# Changing a minibinder against SsrA-binding protein

The target, SsrA-binding protein: MPARETVQGPELKIVATNRRAWYEYEILDSFEAGIALLGPEVKSLRDGRANLTDAYALVRRGQAYLVGAHISPYAQAARDNPDPRRERKLLLHKAEIERIERKVQEKGLTLVPLEFYFKNGRAKVRLGVARGKRRYDKRETIRRREQDREMQRATRGRGRYGG

The starting binder, 69 residues long: QSFEDALFQYRALMQSAADDGDPEQFLLVYRRFKKFARKNAKEYPENAELAEQAERFAARQMKKFKESQ

Co-folded model of the target and the binder:
């Protein structure tokens, strides 16, 4: 949080971040969305017990949903905890949903959650319009080199595909 | 890591100022963000690619914010 003396604004507390998204995508735009949570989920989220890795959002029949996000069970809720990976409705104005839908129809774009945060006491999701990076990222080179070594032992001379 | 955490905080504040229609706050956060990103990329070259991506994102947000005024 910046120093309160020079920056005035709503109280905003980030509780989970999709760090991998910034490495896998170019983020072209973002939108704030509300999210429909159950009581135990709100409590777990306040504790930062959530994971957005590999989560995504989609629009279905004019509604937005967050898929694959994990919000851990809240211990004090015991058997009342929902499925940690349940699909969750995102709260956006209709015009925003329509704009997002048009943007993600463009080739190579997807909608990814960037962070969970609380803003003025309410849970929010920052959604990113993301372009995948297809330039054959070399950070995965170690895994590829190990696979290539095994292929070279068994299948030397086999042609390469793609990339 | 604290560099990435700071980038996320700057982005969130910049976007929140845009959502609230607060140009003074948006510009303040935008300027601080750019200074932070440039300084960090110079001091820690391993952060340069992420800092450049963050600057591109910020430039797109500035353009969007100006169009909404």
């Amino acid at each position: 949080m910046p120093a309160r003396e020079t920056v005035q604004g709503p109280e905003l507390k980030i509780v989970a971040t999709n760090r991998r998204a910034w490495y896998e995508y170019e983020i072209l735009d973002s939108f704030e969305a509300g999210i429909a949570l159950l009581g135990p989920e709100v409590k777990s989220l306040r504790d930062g017990r959530a994971n957005l890795t590999d989560a995504y959002a989609l629009v279905r029949r004019g509604q937005a949903y967050l898929v694959g996000a994990h919000i851990s069970p809240y211990a004090q809720a015991a058997r009342d905890n929902p499925d940690p990976r349940r699909e969750r409705k995102l709260l956006l104005h209709k015009a925003e949903i329509e704009r997002i839908e048009r943007k993600v129809q463009e080739k190579g774009l997807t909608l990814v959650p960037l962070e969970f945060y609380f803003k003025n006491g309410r849970a929010k999701v920052r959604l990113g319009v993301a372009r995948g990076k297809r330039r054959y990222d070399k950070r995965e080179t170690i895994r590829r080199r190990e696979q290539d070594r095994e292929m070279q032992r068994a299948t030397r001379g086999r042609g390469r595909y793609g990339g | 890591q604290s560099f990435e955490d700071a980038l996320f905080q700057y982005r969130a504040l910049m976007q929140s100022a845009a959502d609230d229609g607060d140009p003074e706050q948006f510009l303040l956060v935008y300027r601080r963000f750019k200074k932070f990103a440039r300084k960090n990329a110079k001091e820690y070259p391993e952060n340069a690619e992420l800092a450049e991506q963050a600057e591109r994102f910020a430039a797109r947000q500035m353009k969007k914010f100006k169009e909404s005024q």

The binder meets the target mainly through its first and third helices. Helix 1 reaches from target Arg19, Trp22 and Tyr23 to a strand surface bearing Leu12, Glu115, Lys119 and Arg126. Helix 3 lies against target Trp22 and the strand from Tyr25 to Ser30.

All structures and binding effects described here are computed predictions, not measurements. In each round, a script makes changes to the parent sequence, meaning the best binder so far.

## Round 1: Asp19Ala and Arg60Glu

Binder Asp19 forms a salt bridge with target Arg126. Binder Arg60 forms one with target Glu26 and hydrogen-bonds to the backbone of Ile27 and Leu28. If the binder carried Asp19Ala and Arg60Glu, would predicted binding get stronger?

Result: No, it would weaken greatly, and the parent sequence stays. The variant cannot be placed reliably on the target. Both changes remove a complementary charge, and glutamate is probably repelled by target Glu26 and Asp29.

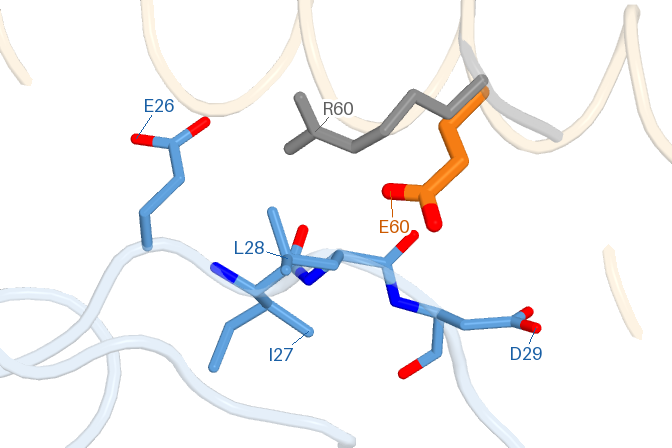
Arg60Glu laid onto the parent's pose, with the old side chain gray, the new one orange, and target Glu26, Ile27, Leu28 and Asp29 blue. Here and below, any dashes link polar atoms that lie close in one sampled model; the text goes by what most predictions agree on, which may be fewer bonds.

## Round 2: Arg11His and Arg60Tyr

Binder Arg11 rests on target Trp22 and pairs with Glu115, while binder Arg60 holds the target's Glu26 strand. Could Arg11His and Arg60Tyr cost the binder some grip?

Result: Yes, the predicted grip loosens, and neither is kept. The histidine still touches target Trp22 and the tyrosine lies on Leu28, but both salt bridges vanish. Ring packing seems a poor substitute for charge pairing here.

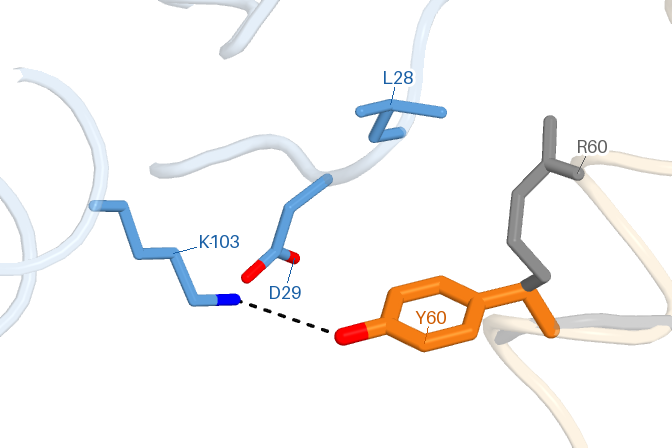
Arg60Tyr near target Leu28, Asp29 and Lys103, with the parent laid onto the new pose.

## Round 3: Leu13Ala and Gln53Tyr

Binder Leu13 has no lasting target contact, whereas binder Gln53 hydrogen-bonds to the backbone of target Trp22 and Tyr25. Would Leu13Ala and Gln53Tyr disrupt binding?

Result: Yes, modelled binding is severely disrupted, and both are dropped. No dependable bound arrangement emerges. Tyrosine probably cannot reproduce the glutamine amide's hydrogen bonds, though shortening the leucine may also matter.

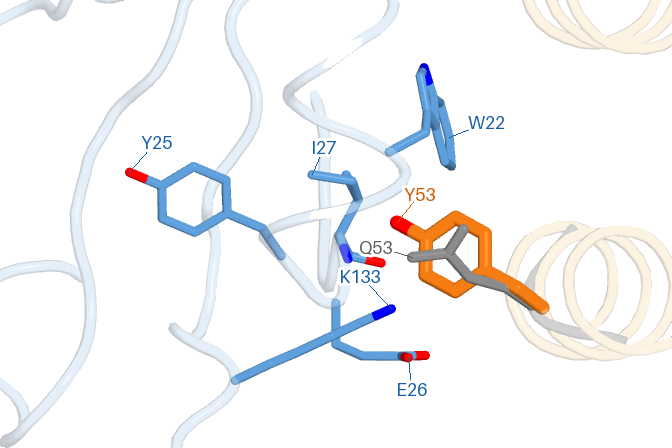
Gln53Tyr laid onto the parent's pose, beside target Trp22, Tyr25 and Ile27.

## Round 4: Leu13Met and Asp19Phe

Binder Asp19 pairs with target Arg126 but sits near the like-charged Glu32; binder Leu13 has no regular partner. If Leu13Met and Asp19Phe were the only differences, would binding remain the same?

Result: No, it is predicted to decrease, so the parent sequence stands. The methionine reaches target Val7, but the phenylalanine finds no partner, and binder Ser16 loses its hydrogen bond to target Lys119. The lost polar contacts may outweigh the added packing.

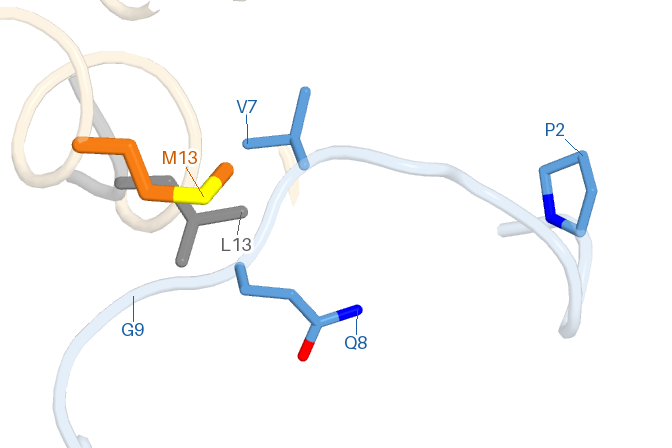
Leu13Met beside target Pro2, Val7, Gln8 and Gly9.

## Round 5: Glu49Asp and Arg60Val

Binder Glu49 makes no consistent contact, while binder Arg60 engages target Glu26, Ile27 and Leu28. Is a variant with Glu49Asp and Arg60Val at least as good as the parent sequence?

Result: No, its predicted binding falls short, and it is set aside. Neither new residue holds the target. Valine is short and uncharged, and this further setback on replacing binder Arg60 suggests that arginine's reach and charge suit the acidic strand.

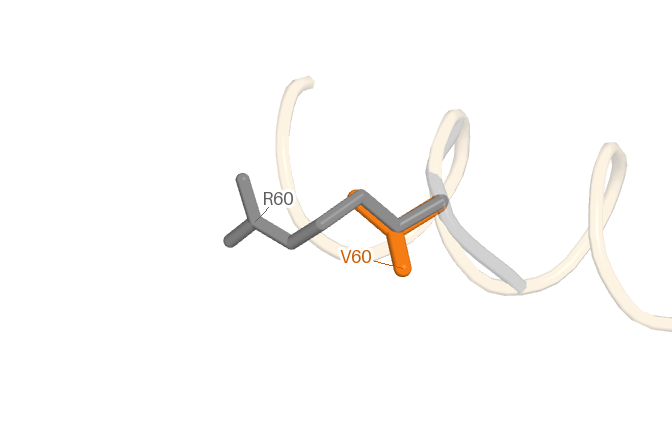
Arg60Val, with the parent laid onto the new pose and no target residue close enough to draw.

## Round 6: Glu4Arg and Phe57Ala

Binder Glu4 pairs with target Arg19 and hydrogen-bonds to Tyr23. Binder Phe57 covers target Trp22, Ile27 and Ser30. With Glu4Arg and Phe57Ala, would binding get stronger?

Result: No, it is expected to weaken instead, and both are discarded. The binder shifts, its new arginine meets the positive target Arg19, and the alanine loses the ring's contacts. Repulsion and lost packing could each contribute.

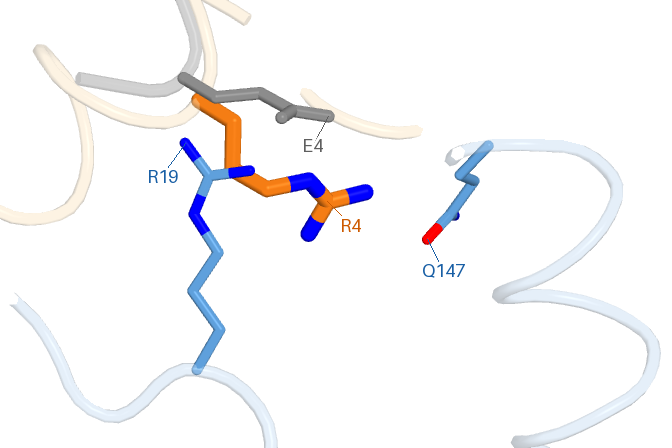
Glu4Arg near target Arg19 and Gln147, with the parent laid onto the new pose.

## Round 7: Phe8Ala and Gln9Arg

Binder Phe8 lies against target Thr17, Arg19 and Trp22, while binder Gln9 only brushes target Met1 and Ile14. Could Phe8Ala and Gln9Arg cost the binder some grip?

Result: No, the predicted grip tightens, and both enter the parent sequence. The alanine only grazes the target, while the arginine hydrogen-bonds to the backbone of target Leu12. Binder Arg32 and Leu50 gain packing against target Val7 and Tyr23, respectively. Removing the ring may let the helices settle better, or the new hydrogen bond may help.

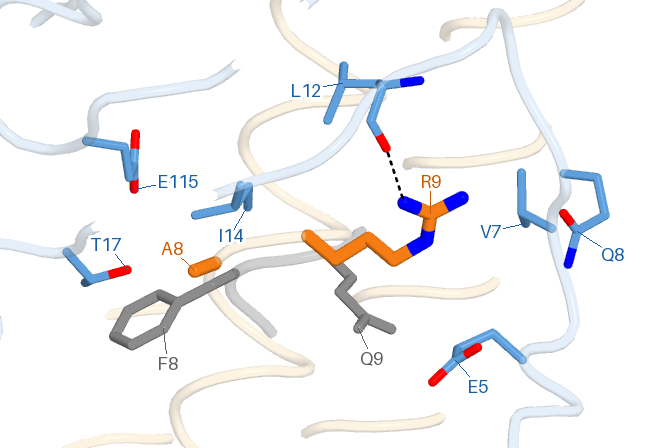
Phe8Ala and Gln9Arg near target Val7, Leu12, Ile14, Thr17 and Glu115.

## Round 8: Arg9Met and Lys64Leu

Binder Arg9 bonds to the backbone of target Leu12, and binder Lys64 forms a salt bridge with target Asp29. Would Arg9Met and Lys64Leu disrupt binding?

Result: Yes, computed binding suffers badly, and neither is kept. The variant has no trustworthy position on the target. Neither hydrophobic side chain can donate a hydrogen bond or pair with an acid, which may explain the loss.

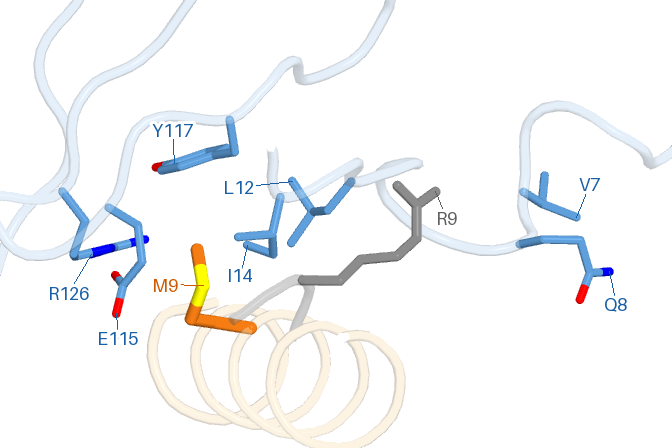
Arg9Met with target Val7, Gln8, Leu12 and Ile14.

## Round 9: Ala8Tyr and Arg32Thr

Binder Ala8 skims target Ile14, Thr17 and Glu115. Binder Arg32 touches target Val7 and bonds to the Thr6 backbone. If only Ala8Tyr and Arg32Thr differed, would binding remain the same?

Result: No, predicted binding drops sharply, and the parent sequence stays. The tyrosine recovers the earlier phenylalanine's contacts, and the threonine still touches target Val7. However, binder Arg11 loses target Glu115, and binder Gln53 loses its bond to target Tyr25. A ring at binder position 8 may crowd out more useful contacts.

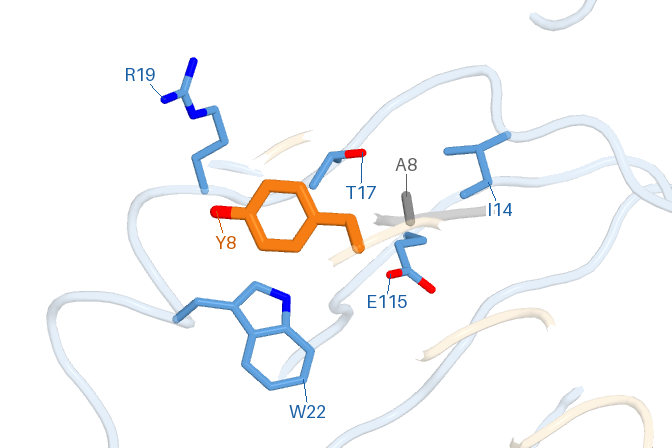
Ala8Tyr beside target Thr17, Arg19, Trp22 and Glu115.

## Round 10: Gln15Met and Ala54His

Binder Gln15 hydrogen-bonds to target Ser30 and leans on Arg126; binder Ala54 has no lasting contact. Does a variant with Gln15Met and Ala54His clear the bar set by the parent sequence?

Result: Yes, its predicted binding far surpasses it, and both changes are carried forward. The methionine keeps the packing against target Arg126, and the histidine reaches Trp22, although binder Arg9 loses its backbone bond. Fuller coverage of the large tryptophan ring is a plausible reason, but neither change is tested alone.

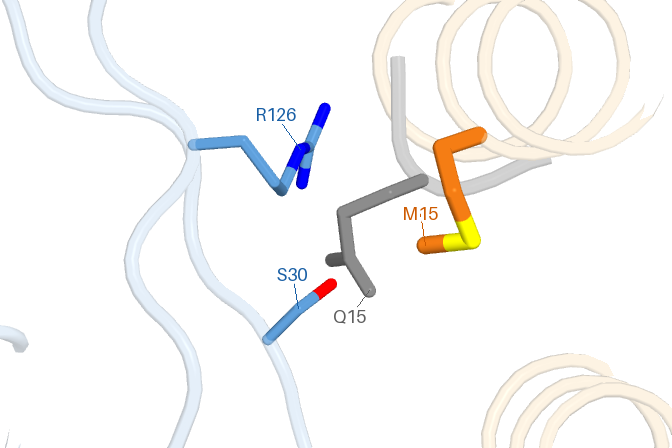
Gln15Met beside target Ser30 and Arg126.

## Round 11: Gln25Asn and Arg32Ala

Binder Gln25 now has no regular partner, and binder Arg32 pairs with target Glu5. If the binder carried Gln25Asn and Arg32Ala, would binding get stronger?

Result: No, modelled binding stays about the same, and the parent sequence is retained. The asparagine bonds to the backbone of target Gln8, while the alanine gives up the salt bridge. These effects may cancel, or contacts with this target loop may matter little.

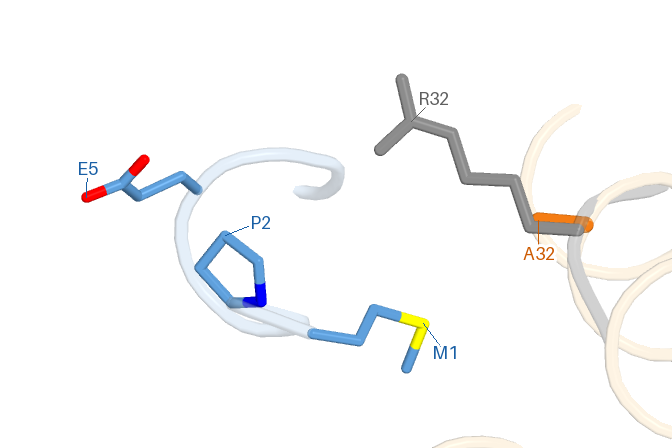
Arg32Ala near target Met1, Pro2 and Glu5.

## Round 12: Gln1Tyr and His54Val

Binder Gln1 makes no persistent contact, and binder His54 rests on target Trp22. Could Gln1Tyr and His54Val cost the binder some grip?

Result: Yes, the predicted grip loosens greatly, and both are dropped. The tyrosine finds no partner. The valine still touches target Trp22, but the binder moves and its Phe57 leaves that ring. Histidine's shape may support a seating that branched valine does not.

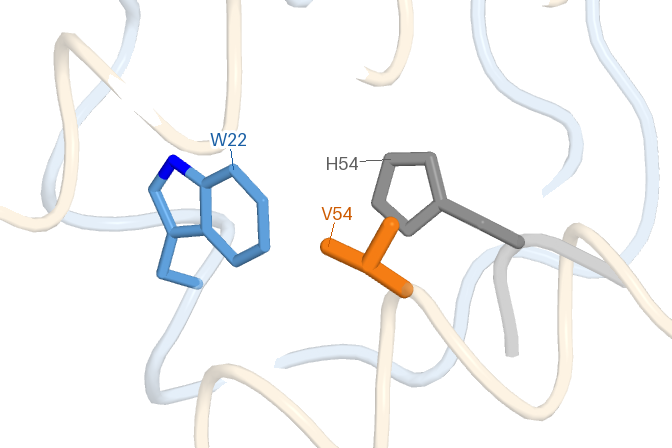
His54Val beside target Trp22.

## Round 13: Met15Phe and Glu49Phe

Binder Met15 lies along target Arg126, while binder Glu49 has no settled contact. Would Met15Phe and Glu49Phe disrupt binding?

Result: Yes, predicted binding weakens, and neither is kept. Binder Phe15 touches target Ser30 and Arg126, and binder Phe49 touches target Tyr23 and Tyr136. Yet the pose shifts, and binder Asp20 loses its salt bridge to target Lys119. Accommodating the rings may cost more than their packing returns.

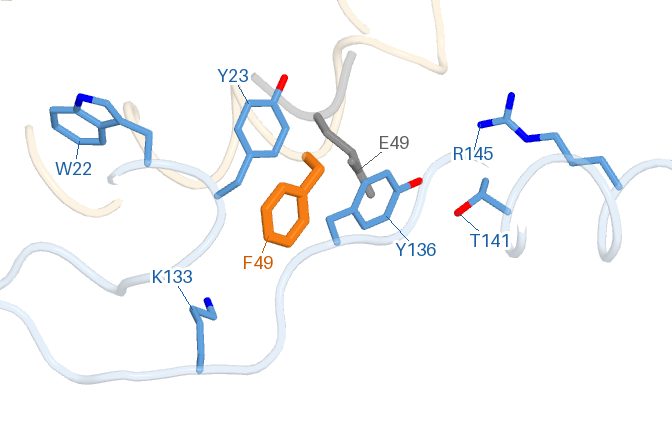
Glu49Phe near target Trp22, Tyr23, Lys133 and Tyr136.

## Round 14: Ala12Thr and Val29Ile

Binder Ala12 touches target Ile14, and binder Val29 has no sustained target contact. If Ala12Thr and Val29Ile were the only differences, would binding remain the same?

Result: No, it is predicted to increase, and both join the parent sequence. The threonine nestles against target Leu12, Ile14 and Tyr117, and binder Leu13 also reaches target Leu12. A modestly larger side chain probably fills this hydrophobic patch better. The new isoleucine stays off the target but could help within the binder.

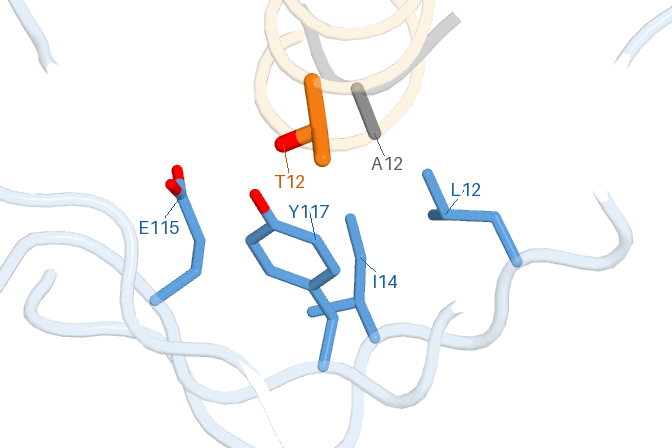
Ala12Thr among target Leu12, Ile14, Glu115 and Tyr117.

## Round 15: Gln53Leu and Gln61Arg

Binder Gln53 bonds to the target backbone at Trp22 and Tyr25, as binder Gln61 does at target Leu28. Does a variant with Gln53Leu and Gln61Arg at least match the parent sequence?

Result: No, its computed binding falls short, and it is set aside. The leucine touches target Trp22 and Tyr23, and the arginine pairs with Asp29, but the backbone bonds disappear. The binder shifts, and its Asp5 loses target Arg19. Those backbone bonds probably help align the binder.

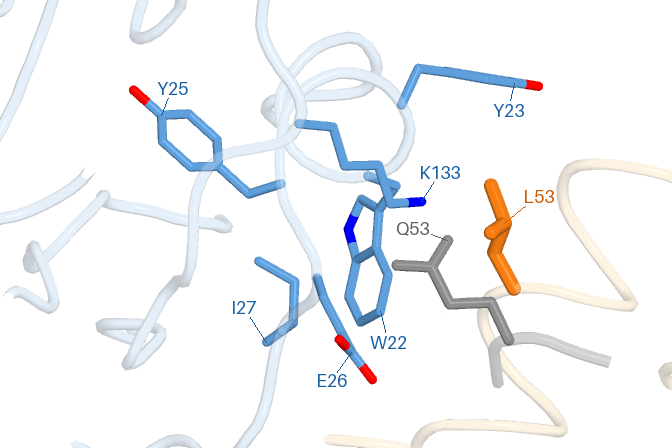
Gln53Leu beside target Trp22, Tyr23 and Tyr25.

## Round 16: Ser16Tyr and Phe57Trp

Binder Ser16 hydrogen-bonds to target Lys119, and binder Phe57 covers target Trp22, Ile27, Asp29 and Ser30. With Ser16Tyr and Phe57Trp, would binding get stronger?

Result: No, it is predicted to weaken, and neither is kept. The tyrosine touches target Pro10, Leu12 and Lys119 and bonds to Glu32, while the tryptophan retains only target Trp22 and Ile27. The binder shifts, losing helix 1 contacts with target Arg19 and Tyr23. The larger rings may push it out of its seat.

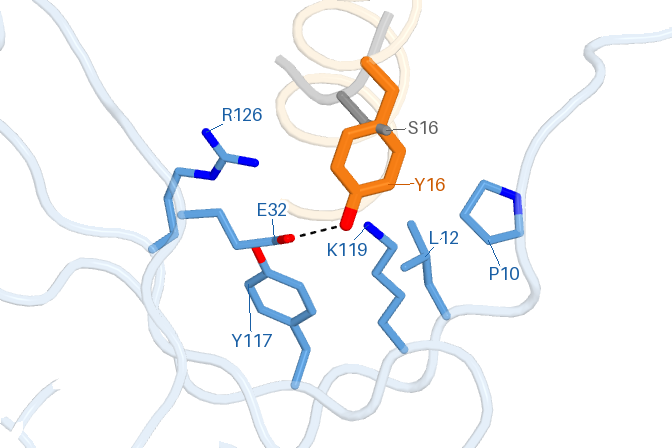
Ser16Tyr among target Pro10, Leu12, Glu32 and Lys119.

## What does this target want from a binder?

The best design comes from round 14 and is predicted to bind far better than the start. It carries Phe8Ala, Gln9Arg, Ala12Thr, Gln15Met, Val29Ile and Ala54His.

Its sequence: QSFEDALARYRTLMMSAADDGDPEQFLLIYRRFKKFARKNAKEYPENAELAEQHERFAARQMKKFKESQ

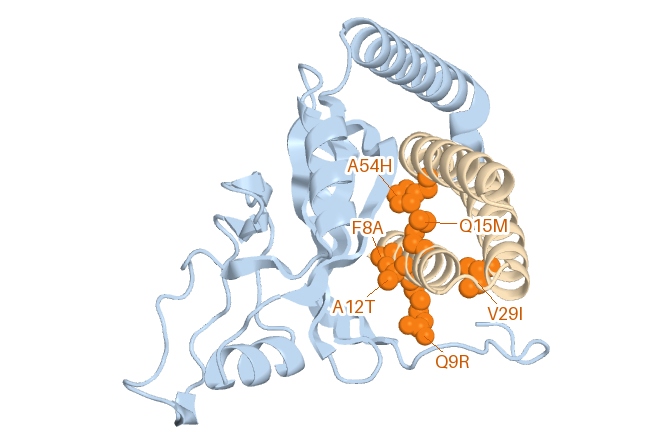
The final complex, with the target pale blue, the binder pale orange, and side chains that differ from the start as orange spheres.

Because changes come in pairs, preferences at single positions are inferences. On helix 3, the predictions favor surrounding target Trp22 with binder Gln53, His54 and Phe57: an amide for backbone hydrogen bonds and medium-sized rings for packing. They also favor long, positive side chains facing target Glu26 and Asp29, most clearly binder Arg60 and possibly Lys64.

On helix 1, they favor a small residue at position 8, arginine at 9, threonine at 12 and flexible methionine at 15, although that methionine has no lasting contact in the final model. Complementary charges flank these residues: binder Glu4 and Asp5 face target Arg19, while binder Arg11, Asp19 and Asp20 face target Glu115, Arg126 and Lys119, respectively.

The predictions disfavor removing or reversing these charges, replacing binder Gln53 with a bulky or hydrophobic side chain, and adding larger rings at binder positions 8, 15, 16 or 57. Extra bulk often makes new local contacts while established polar ones are lost elsewhere.